User: The target is a nitroreductase from the Terrabacteria group: MKPQHADADFGYLTTTGRRSGKPHTVEIWFAVGGDAIYLLSGGGGASDWCRNLEADPVATFRIARTDYPVTGRRITARKEQALARRLVFDKYDPGYGGDLTEWRDTSAPYALDVTL

The starting binder is a nanobody: QVQLQESGGGLVQAGGSLRLSCTTSGFTSSILLVSWFRQAPGEEREFVGAIRVYGGRTYYADSVKGRFTISRDNAKNTFYLQMNSLKTEDTAVYYCAARTADYPGRFRPSEMDYWGQGTQVTVSS

The predicted pose of the binder on its target:
């Protein structure tokens, strides 16, 4: 993974639609944490990309012009949930013109494991 | 793949109240934010207010704060804009819009993925 991509403002997650089999892409905030890309779902697991990952965890995460093959998972371990929330919050809170605390605390944390 | 339909616009006297509805259909599970905008003739679309679908937190423009309230029905397919203490300055076409981008974001027209057709609200003195 290119180091400068960790600083990109947005990534684009493409999942396989669980009913249609067609690609489904969302623009999303992300943070890089060691071996994973961390996401917070504002839909709390009910968003289509969350449900699509539950059906087929194989996905693509685009940063700039590069597609990274990934495997998505909902984070269940408490320490990893806290890390995901902290890393996403710390990346975006300084430049955000509002209060991200509720969004951080109520969003569902997901990890994308990069498969290079 | 998401449709939005506004209803409830009309003519109302200053000081009166009106409730607008935004009915969502299609791939509605993808919607993360519903927002209301308004546009007077010859002006740009102006942010009125928004509701996060998850968590239900609401946001309002300063010009309408305390007078307008956004809510969602129990079926979760209809969003309301309750407009109280209406002023002639509130006269505009009102639009609902939806966003599917998964970040809290800002409330700009360019950040909305789907738009309704609009409903006219006219406030007479």
């Amino acid at each position: 993974m290119k180091p400068q991509h960790a600083d990109a403002d947005f990534g684009y997650l493409t999942t396989t639609g669980r009913r249609s089999g067609k690609p489904h892409t969302v623009e999303i905030w992300f943070a890089v944490g060691g071996d994973a890309i961390y996401l917070l779902s504002g839909g709390g697991g009910a968003s289509d990309w969350c449900r699509n990952l539950e059906a087929d965890p194989v996905a693509t995460f685009r940063i700039a012009r590069t597609d990274y093959p990934v495997t998505g998972r909902r984070i269940t371990a408490r320490k990893e949930q806290a890390l995901a929330r902290r890393l996403v919050f710390d990346k975006y809170d300084p430049g955000y013109g509002g209060d991200l605390t509720e969004w951080r605390d109520t969003s569902a944390p997901y990890a994308l494991d990069v498969t290079l | 793949q998401v449709q939005l339909q506004e209803s409830g616009g009309g003519l109302v006297q200053a000081g009166g109240s009106l409730r607008l509805s935004c009915t969502t259909s299609g791939f509605t599970s993808s919607i993360l934010l519903v927002s209301w905008f308004r546009q007077a003739p010859g002006e740009e679309r102006e942010f009125v207010g928004a509701i996060r679908v998850y968590g239900g937190r609401t946001y309002y423009a300063d010009s309408v704060k305390g007078r307008f309230t956004i809510s969602r029905d129990n079926a979760k397919n209809t969003f309301y804009l309750q407009m109280n203490s209406l002023k002639t300055e509130d006269t505009a076409v009102y639009y609902c819009a939806a966003r599917t981008a998964d970040y809290p974001g800002r409330f700009r027209p360019s950040e909305m993925d789907y738009w309704g057709q609009g409903t006219q609200v006219t406030v007479s003195s």

Where is the site?

Advisor: It spans target strand residues such as Val26, Glu27 and Ile28, loop residues such as Phe10, Trp29 and Ser47, and helical residues including Trp49, Tyr96, Leu100 and Trp103. All structures and binding outcomes here are computed predictions, not measurements. Numbering is sequential along each chain rather than by an antibody scheme.

User: Which way does Arg52Tyr, in the binder's CDR2, shift affinity?

Advisor: Downward; predicted affinity drops, so the starting design remains the running best. Neither version is placed reliably on the target, leaving no contacts to explain the difference.

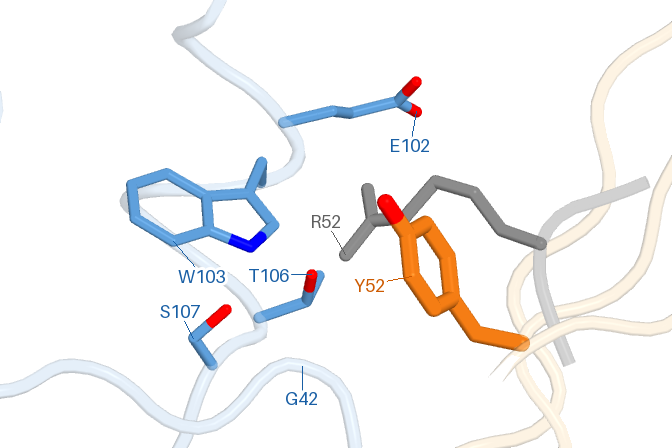
Arg52Tyr, with the old side chain gray, the new one orange, and target residues including Gly42, Glu102 and Trp103 blue. These views use one predicted model apiece and draw its polar contacts as dashes; only those that persist from model to model count as bonds in the text.

User: Does Arg108Leu, in CDR3, retain, exceed or fall short of the running best's binding?

Advisor: It far exceeds it in the predictions and is carried forward. The binder now has a defined pose, although Leu108 makes no consistent target contact. The benefit may be indirect, perhaps through the shape of CDR3.

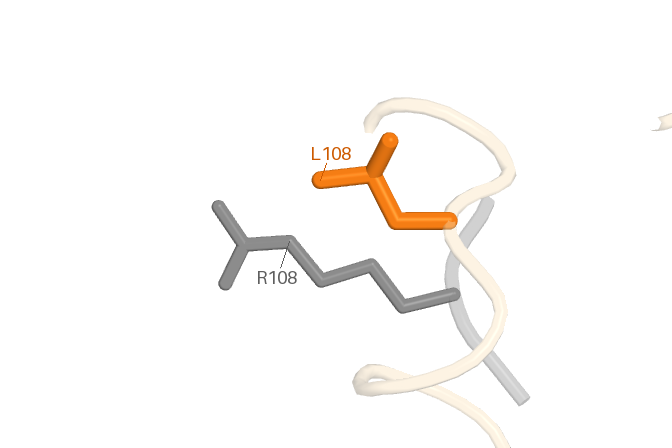
Arg108Leu, with no target residue near enough to draw.

User: What is the effect of Leu32Ala, in CDR1?

Advisor: Predicted affinity decreases sharply. Leu32 only grazes target Ser47, yet with alanine the pose becomes uncertain. That slight contact explains little; leucine's bulk may support the surrounding loops.

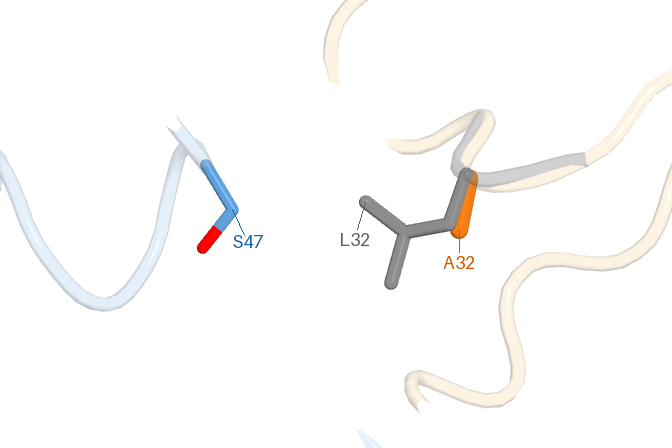
Leu32Ala overlaid on the earlier pose, beside target Ser47.

User: In which direction does Asp102Ala, in CDR3, move affinity?

Advisor: Steeply downward, by prediction. Binder Asp102 forms a backbone-to-backbone hydrogen bond with target Glu27, rests against Ile28, and hydrogen-bonds to Trp49 and the Gly42 backbone. Alanine leaves no reliable pose, suggesting that the carboxylate helps anchor the loop.

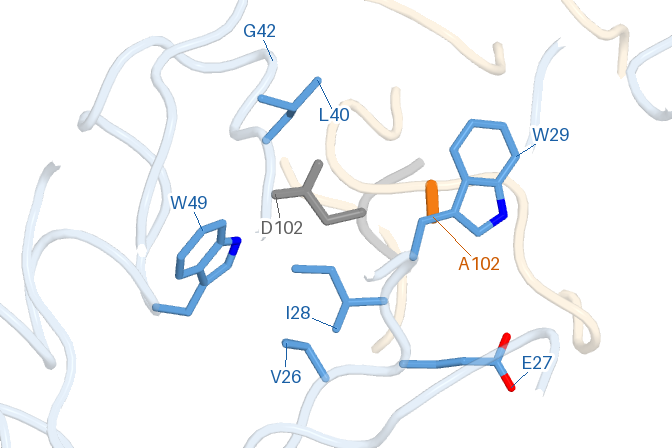
Asp102Ala among target residues including Glu27, Ile28, Gly42 and Trp49.

User: How does Arg106Gly, also in CDR3, compare with the running best?

Advisor: Its modelled binding falls far short. Arg106 lies against target Tyr96 and hydrogen-bonds to its backbone. Glycine removes the side chain and adds flexibility, either of which could explain why the binder no longer settles into place.

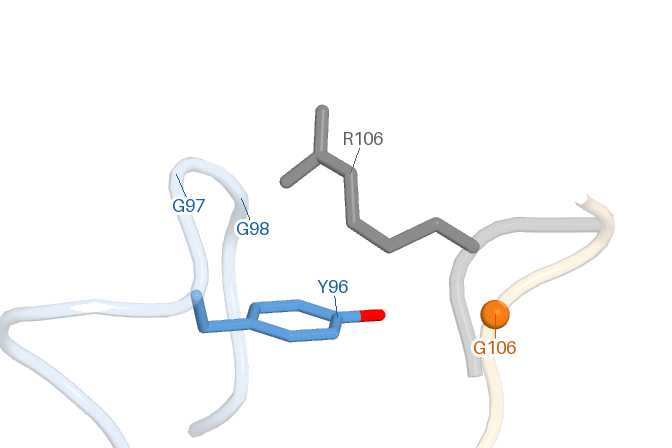
Arg106Gly overlaid on the earlier pose, near target Tyr96, Gly97 and Gly98.

User: What does Pro104Glu, in the same loop, do to affinity?

Advisor: Expected affinity decreases greatly. Pro104 nestles among target Trp29, Tyr96, Leu100 and Trp103, whereas the variant has no dependable placement. This hydrophobic cluster probably suits a compact nonpolar ring better than a charge.

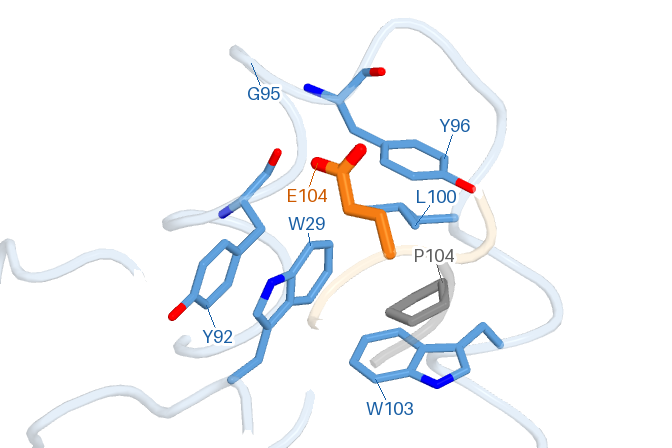
Pro104Glu overlaid on the earlier pose, with target residues including Trp29, Tyr96, Leu100 and Trp103.

User: Which way does Asp102Tyr shift affinity?

Advisor: Downward; a large drop is predicted. The pose that sets aspartate against target Glu27, Ile28, Gly42 and Trp49 becomes uncertain. Tyrosine can hydrogen-bond, but is probably too bulky to reproduce that geometry.

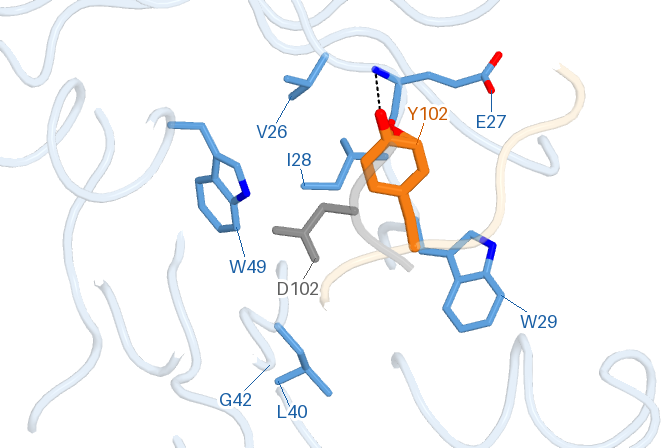
Asp102Tyr among target residues including Glu27, Ile28, Gly42 and Trp49.

User: Does Tyr54Pro, in CDR2, match, beat or trail the running best?

Advisor: It trails far behind in predicted binding. Proline touches the same target residues as tyrosine, Gly43, Ala46 and Ser47, while binder Arg57 stops packing against target Glu102. These contacts do not clearly explain the drop; proline may distort the loop or cover less surface.

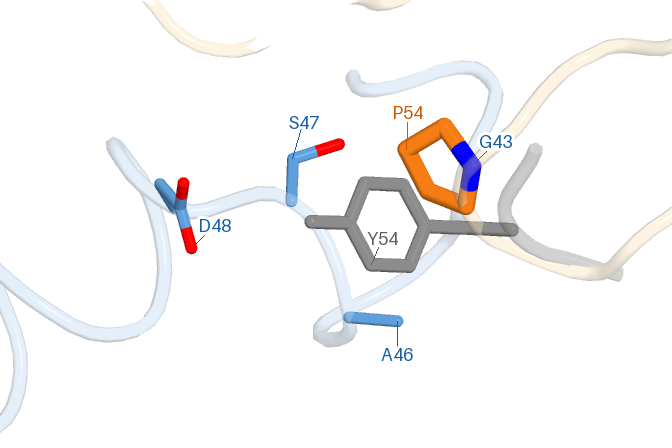
Tyr54Pro beside target Gly43, Ala46, Ser47 and Asp48.

User: How does Ser29Tyr, in CDR1, affect affinity?

Advisor: Computed affinity decreases markedly. Serine brushes target Asp48, whereas tyrosine lies against Tyr12 and Thr25. The larger ring may draw the binder into a less favorable arrangement, so new contacts need not mean improvement.

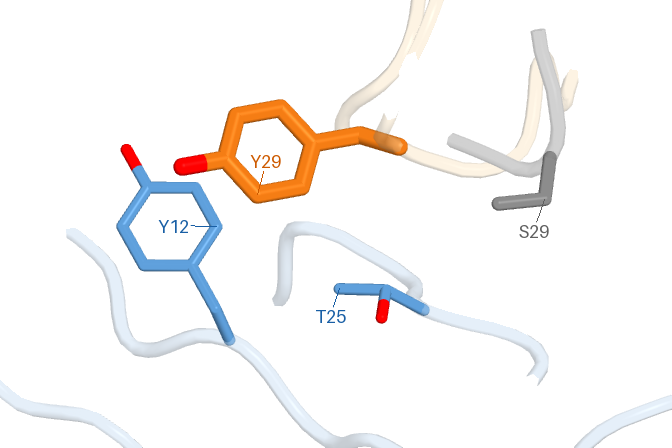
Ser29Tyr near target Tyr12 and Thr25, with the old binder overlaid on the new pose.

User: Where does Pro104Ala take affinity?

Advisor: Far downward, in the predictions. Proline's fit against target Trp29, Tyr96, Leu100 and Trp103 gives way to an uncertain pose. Alanine is nonpolar too, so the ring's shape or rigidity probably matters.

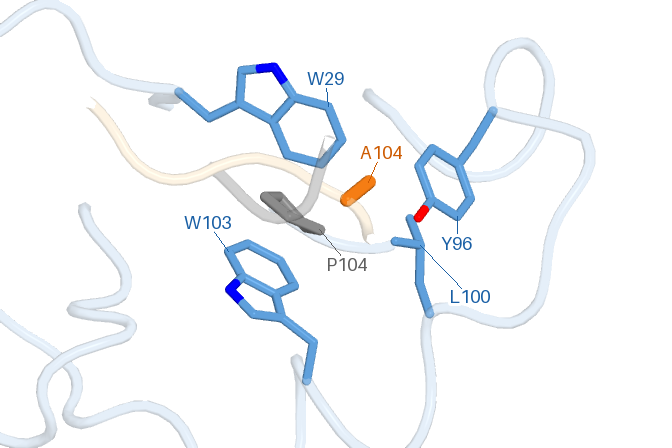
Pro104Ala overlaid on the earlier pose, among target Trp29, Tyr96, Leu100 and Trp103.

User: How does Pro104Asn stand against the running best?

Advisor: Its predicted binding falls far short, with no reliable placement against that hydrophobic cluster. Charged, small and neutral polar replacements all fare poorly, which points to a need for proline itself.

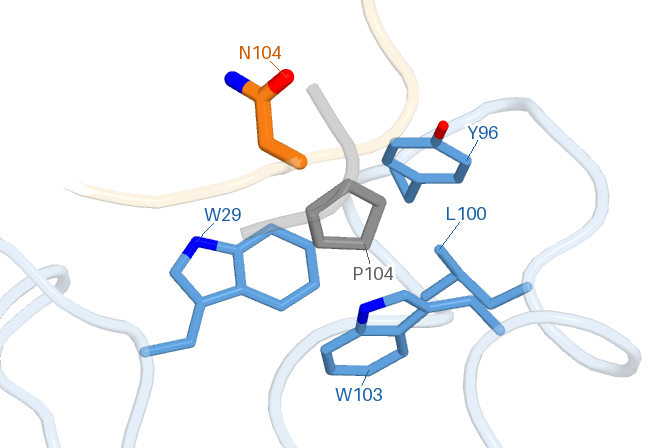
Pro104Asn overlaid on the earlier pose, among target Trp29, Tyr96, Leu100 and Trp103.

User: What is the effect of Arg106Lys?

Advisor: Predicted affinity increases, making Arg106Lys/Arg108Leu the running best. Lysine keeps both the packing against target Tyr96 and the hydrogen bond to its backbone, while binder Arg57 loses its packing against target Glu102. A long, positive side chain seems suitable here, though the contacts do not explain lysine's advantage.

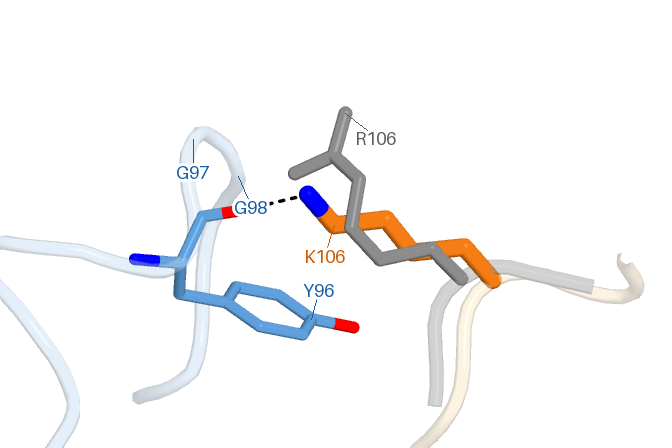
Arg106Lys beside target Tyr96, Gly97 and Gly98.

User: Which way does Tyr103Met, in CDR3, move affinity?

Advisor: Downward; affinity is expected to drop greatly. Binder Tyr103 sits against target Phe10 and Trp29, and with methionine the pose is unresolved. A flexible chain probably cannot replace a flat ring against these aromatic partners.

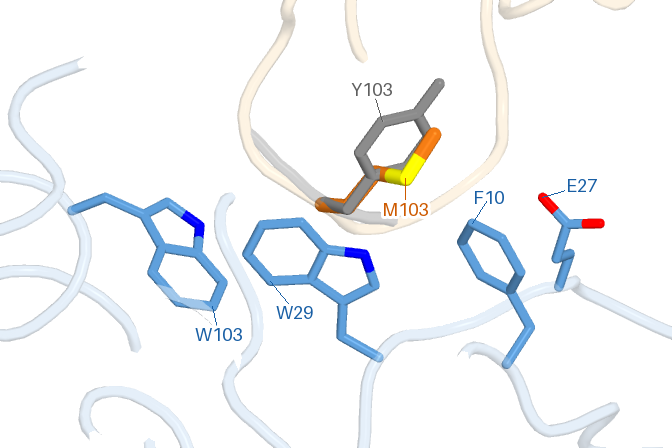
Tyr103Met among target Phe10, Glu27, Trp29 and Trp103.

User: Does Ser30Gly, in CDR1, retain, exceed or fall short of the running best's binding?

Advisor: It is predicted to fall far short. Serine has no consistent target contact, while glycine grazes target Asp48. Binder Arg52 gains packing against target Trp103, and Lys106 a hydrogen bond to the target's Gly95 backbone, but binder Phe27 leaves target His24. A loosened CDR1 may outweigh the gains.

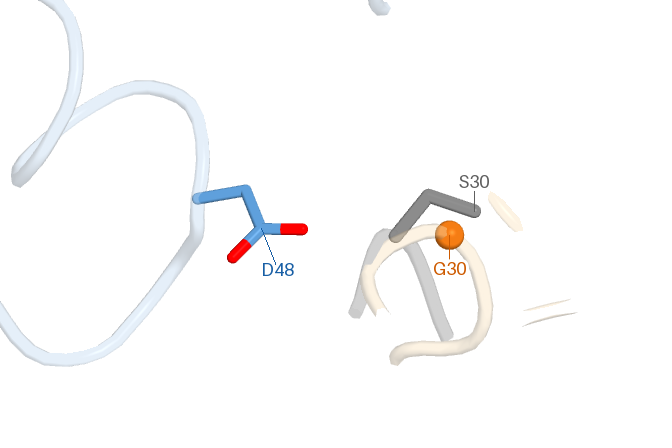
Ser30Gly beside target Asp48.

User: What does Leu32Tyr do to affinity?

Advisor: Modelled affinity increases greatly, and the mutation joins the running best. Where leucine only brushes target Ser47, tyrosine packs against Val26 and Trp49 and hydrogen-bonds to the Trp49 backbone. Its hydroxyl-tipped ring plausibly supplies both reach and a polar anchor. Binder Tyr54 also gains contact with target Asp48, while binder Asp102 loses its hydrogen bond to target Gly42.

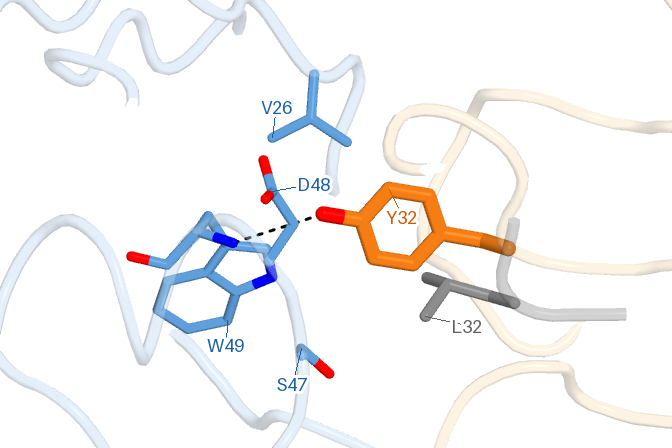
Leu32Tyr among target Val26, Ser47, Asp48 and Trp49.

User: In which direction does Tyr54His shift affinity?

Advisor: Sharply downward, by prediction. Histidine keeps contact with target Ala46 and Ser47 but loses Asp48, although binder Arg57 regains its packing against target Glu102. Together with the proline trial, this suggests that the surface favors tyrosine's larger ring.

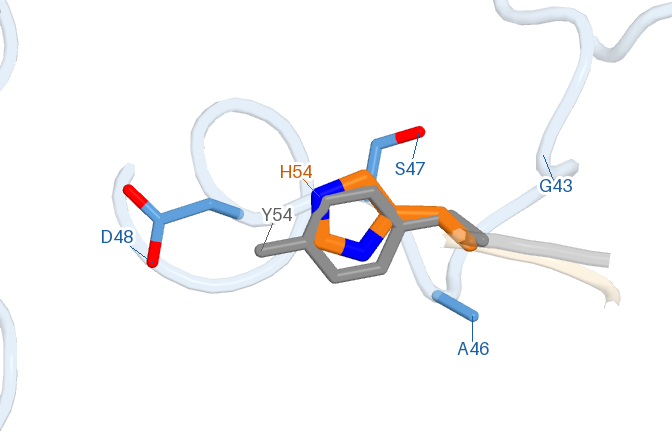
Tyr54His beside target Gly43, Ala46, Ser47 and Asp48.

User: With Tyr32 and Lys106 now in the binder, how does Asp102Tyr compare with the running best?

Advisor: Its computed binding again falls far short. Aspartate still engages target Glu27, Ile28 and Trp49, and tyrosine leaves no trustworthy pose. Even without the Gly42 bond, the short acidic side chain appears important.

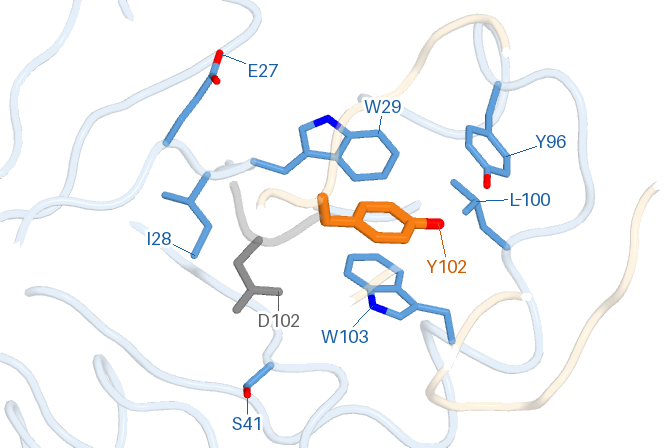
Asp102Tyr with target residues including Glu27, Ile28, Trp29 and Tyr96.

User: How does Arg52Ile affect affinity?

Advisor: Predicted affinity decreases steeply. Arg52 only skims target Gly42 and Trp103, and isoleucine makes no consistent contact. However, binder Tyr32 now lies against target Gly42, giving up Val26, Trp49 and its hydrogen bond. Arginine may therefore help position its neighbors.

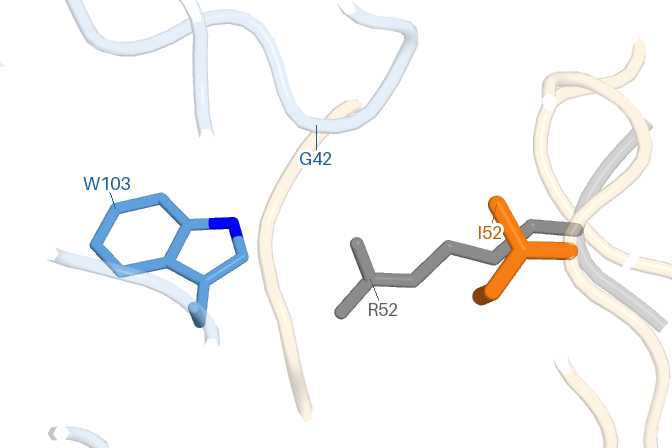
Arg52Ile near target Gly42 and Trp103.

User: Which design is best overall?

Advisor: Leu32Tyr/Arg106Lys/Arg108Leu, which has a confidently modelled interface and is predicted to bind far better than the start. Its sequence is: QVQLQESGGGLVQAGGSLRLSCTTSGFTSSIYLVSWFRQAPGEEREFVGAIRVYGGRTYYADSVKGRFTISRDNAKNTFYLQMNSLKTEDTAVYYCAARTADYPGKFLPSEMDYWGQGTQVTVSS

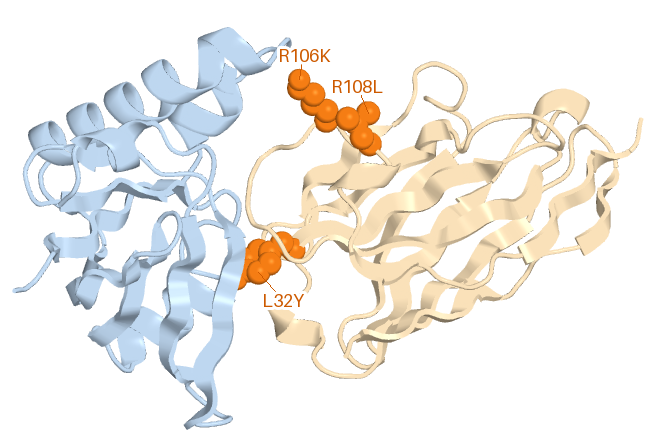
The final complex, with the target pale blue, the binder pale orange, and side chains that differ from the start as orange spheres.

User: What does this target want from a binder?

Advisor: The predictions favor an interface centered on CDR3. Short, acidic Asp102 bonds to target Glu27 and Trp49, aromatic Tyr103 meets target Phe10 and Trp29, and rigid Pro104 fits the hydrophobic cluster. The Gly105 backbone and a long, positive residue at 106, preferably lysine, engage target Tyr96.

Around that core, they favor tyrosine at 32 against target Val26 and Trp49, and tyrosine at 54 along target Ala46 to Asp48. Binder Phe27 against target His24 and a salt bridge from binder Arg57 to target Glu102 also feature, though neither is tested directly.

Positions with little direct contact matter too: the predictions prefer leucine to arginine at 108, and favor keeping Ser29, Ser30 and Arg52. They argue against replacing Asp102, Tyr103 or Pro104, shrinking the side chains at 32 or 54, and putting glycine at 30 or 106.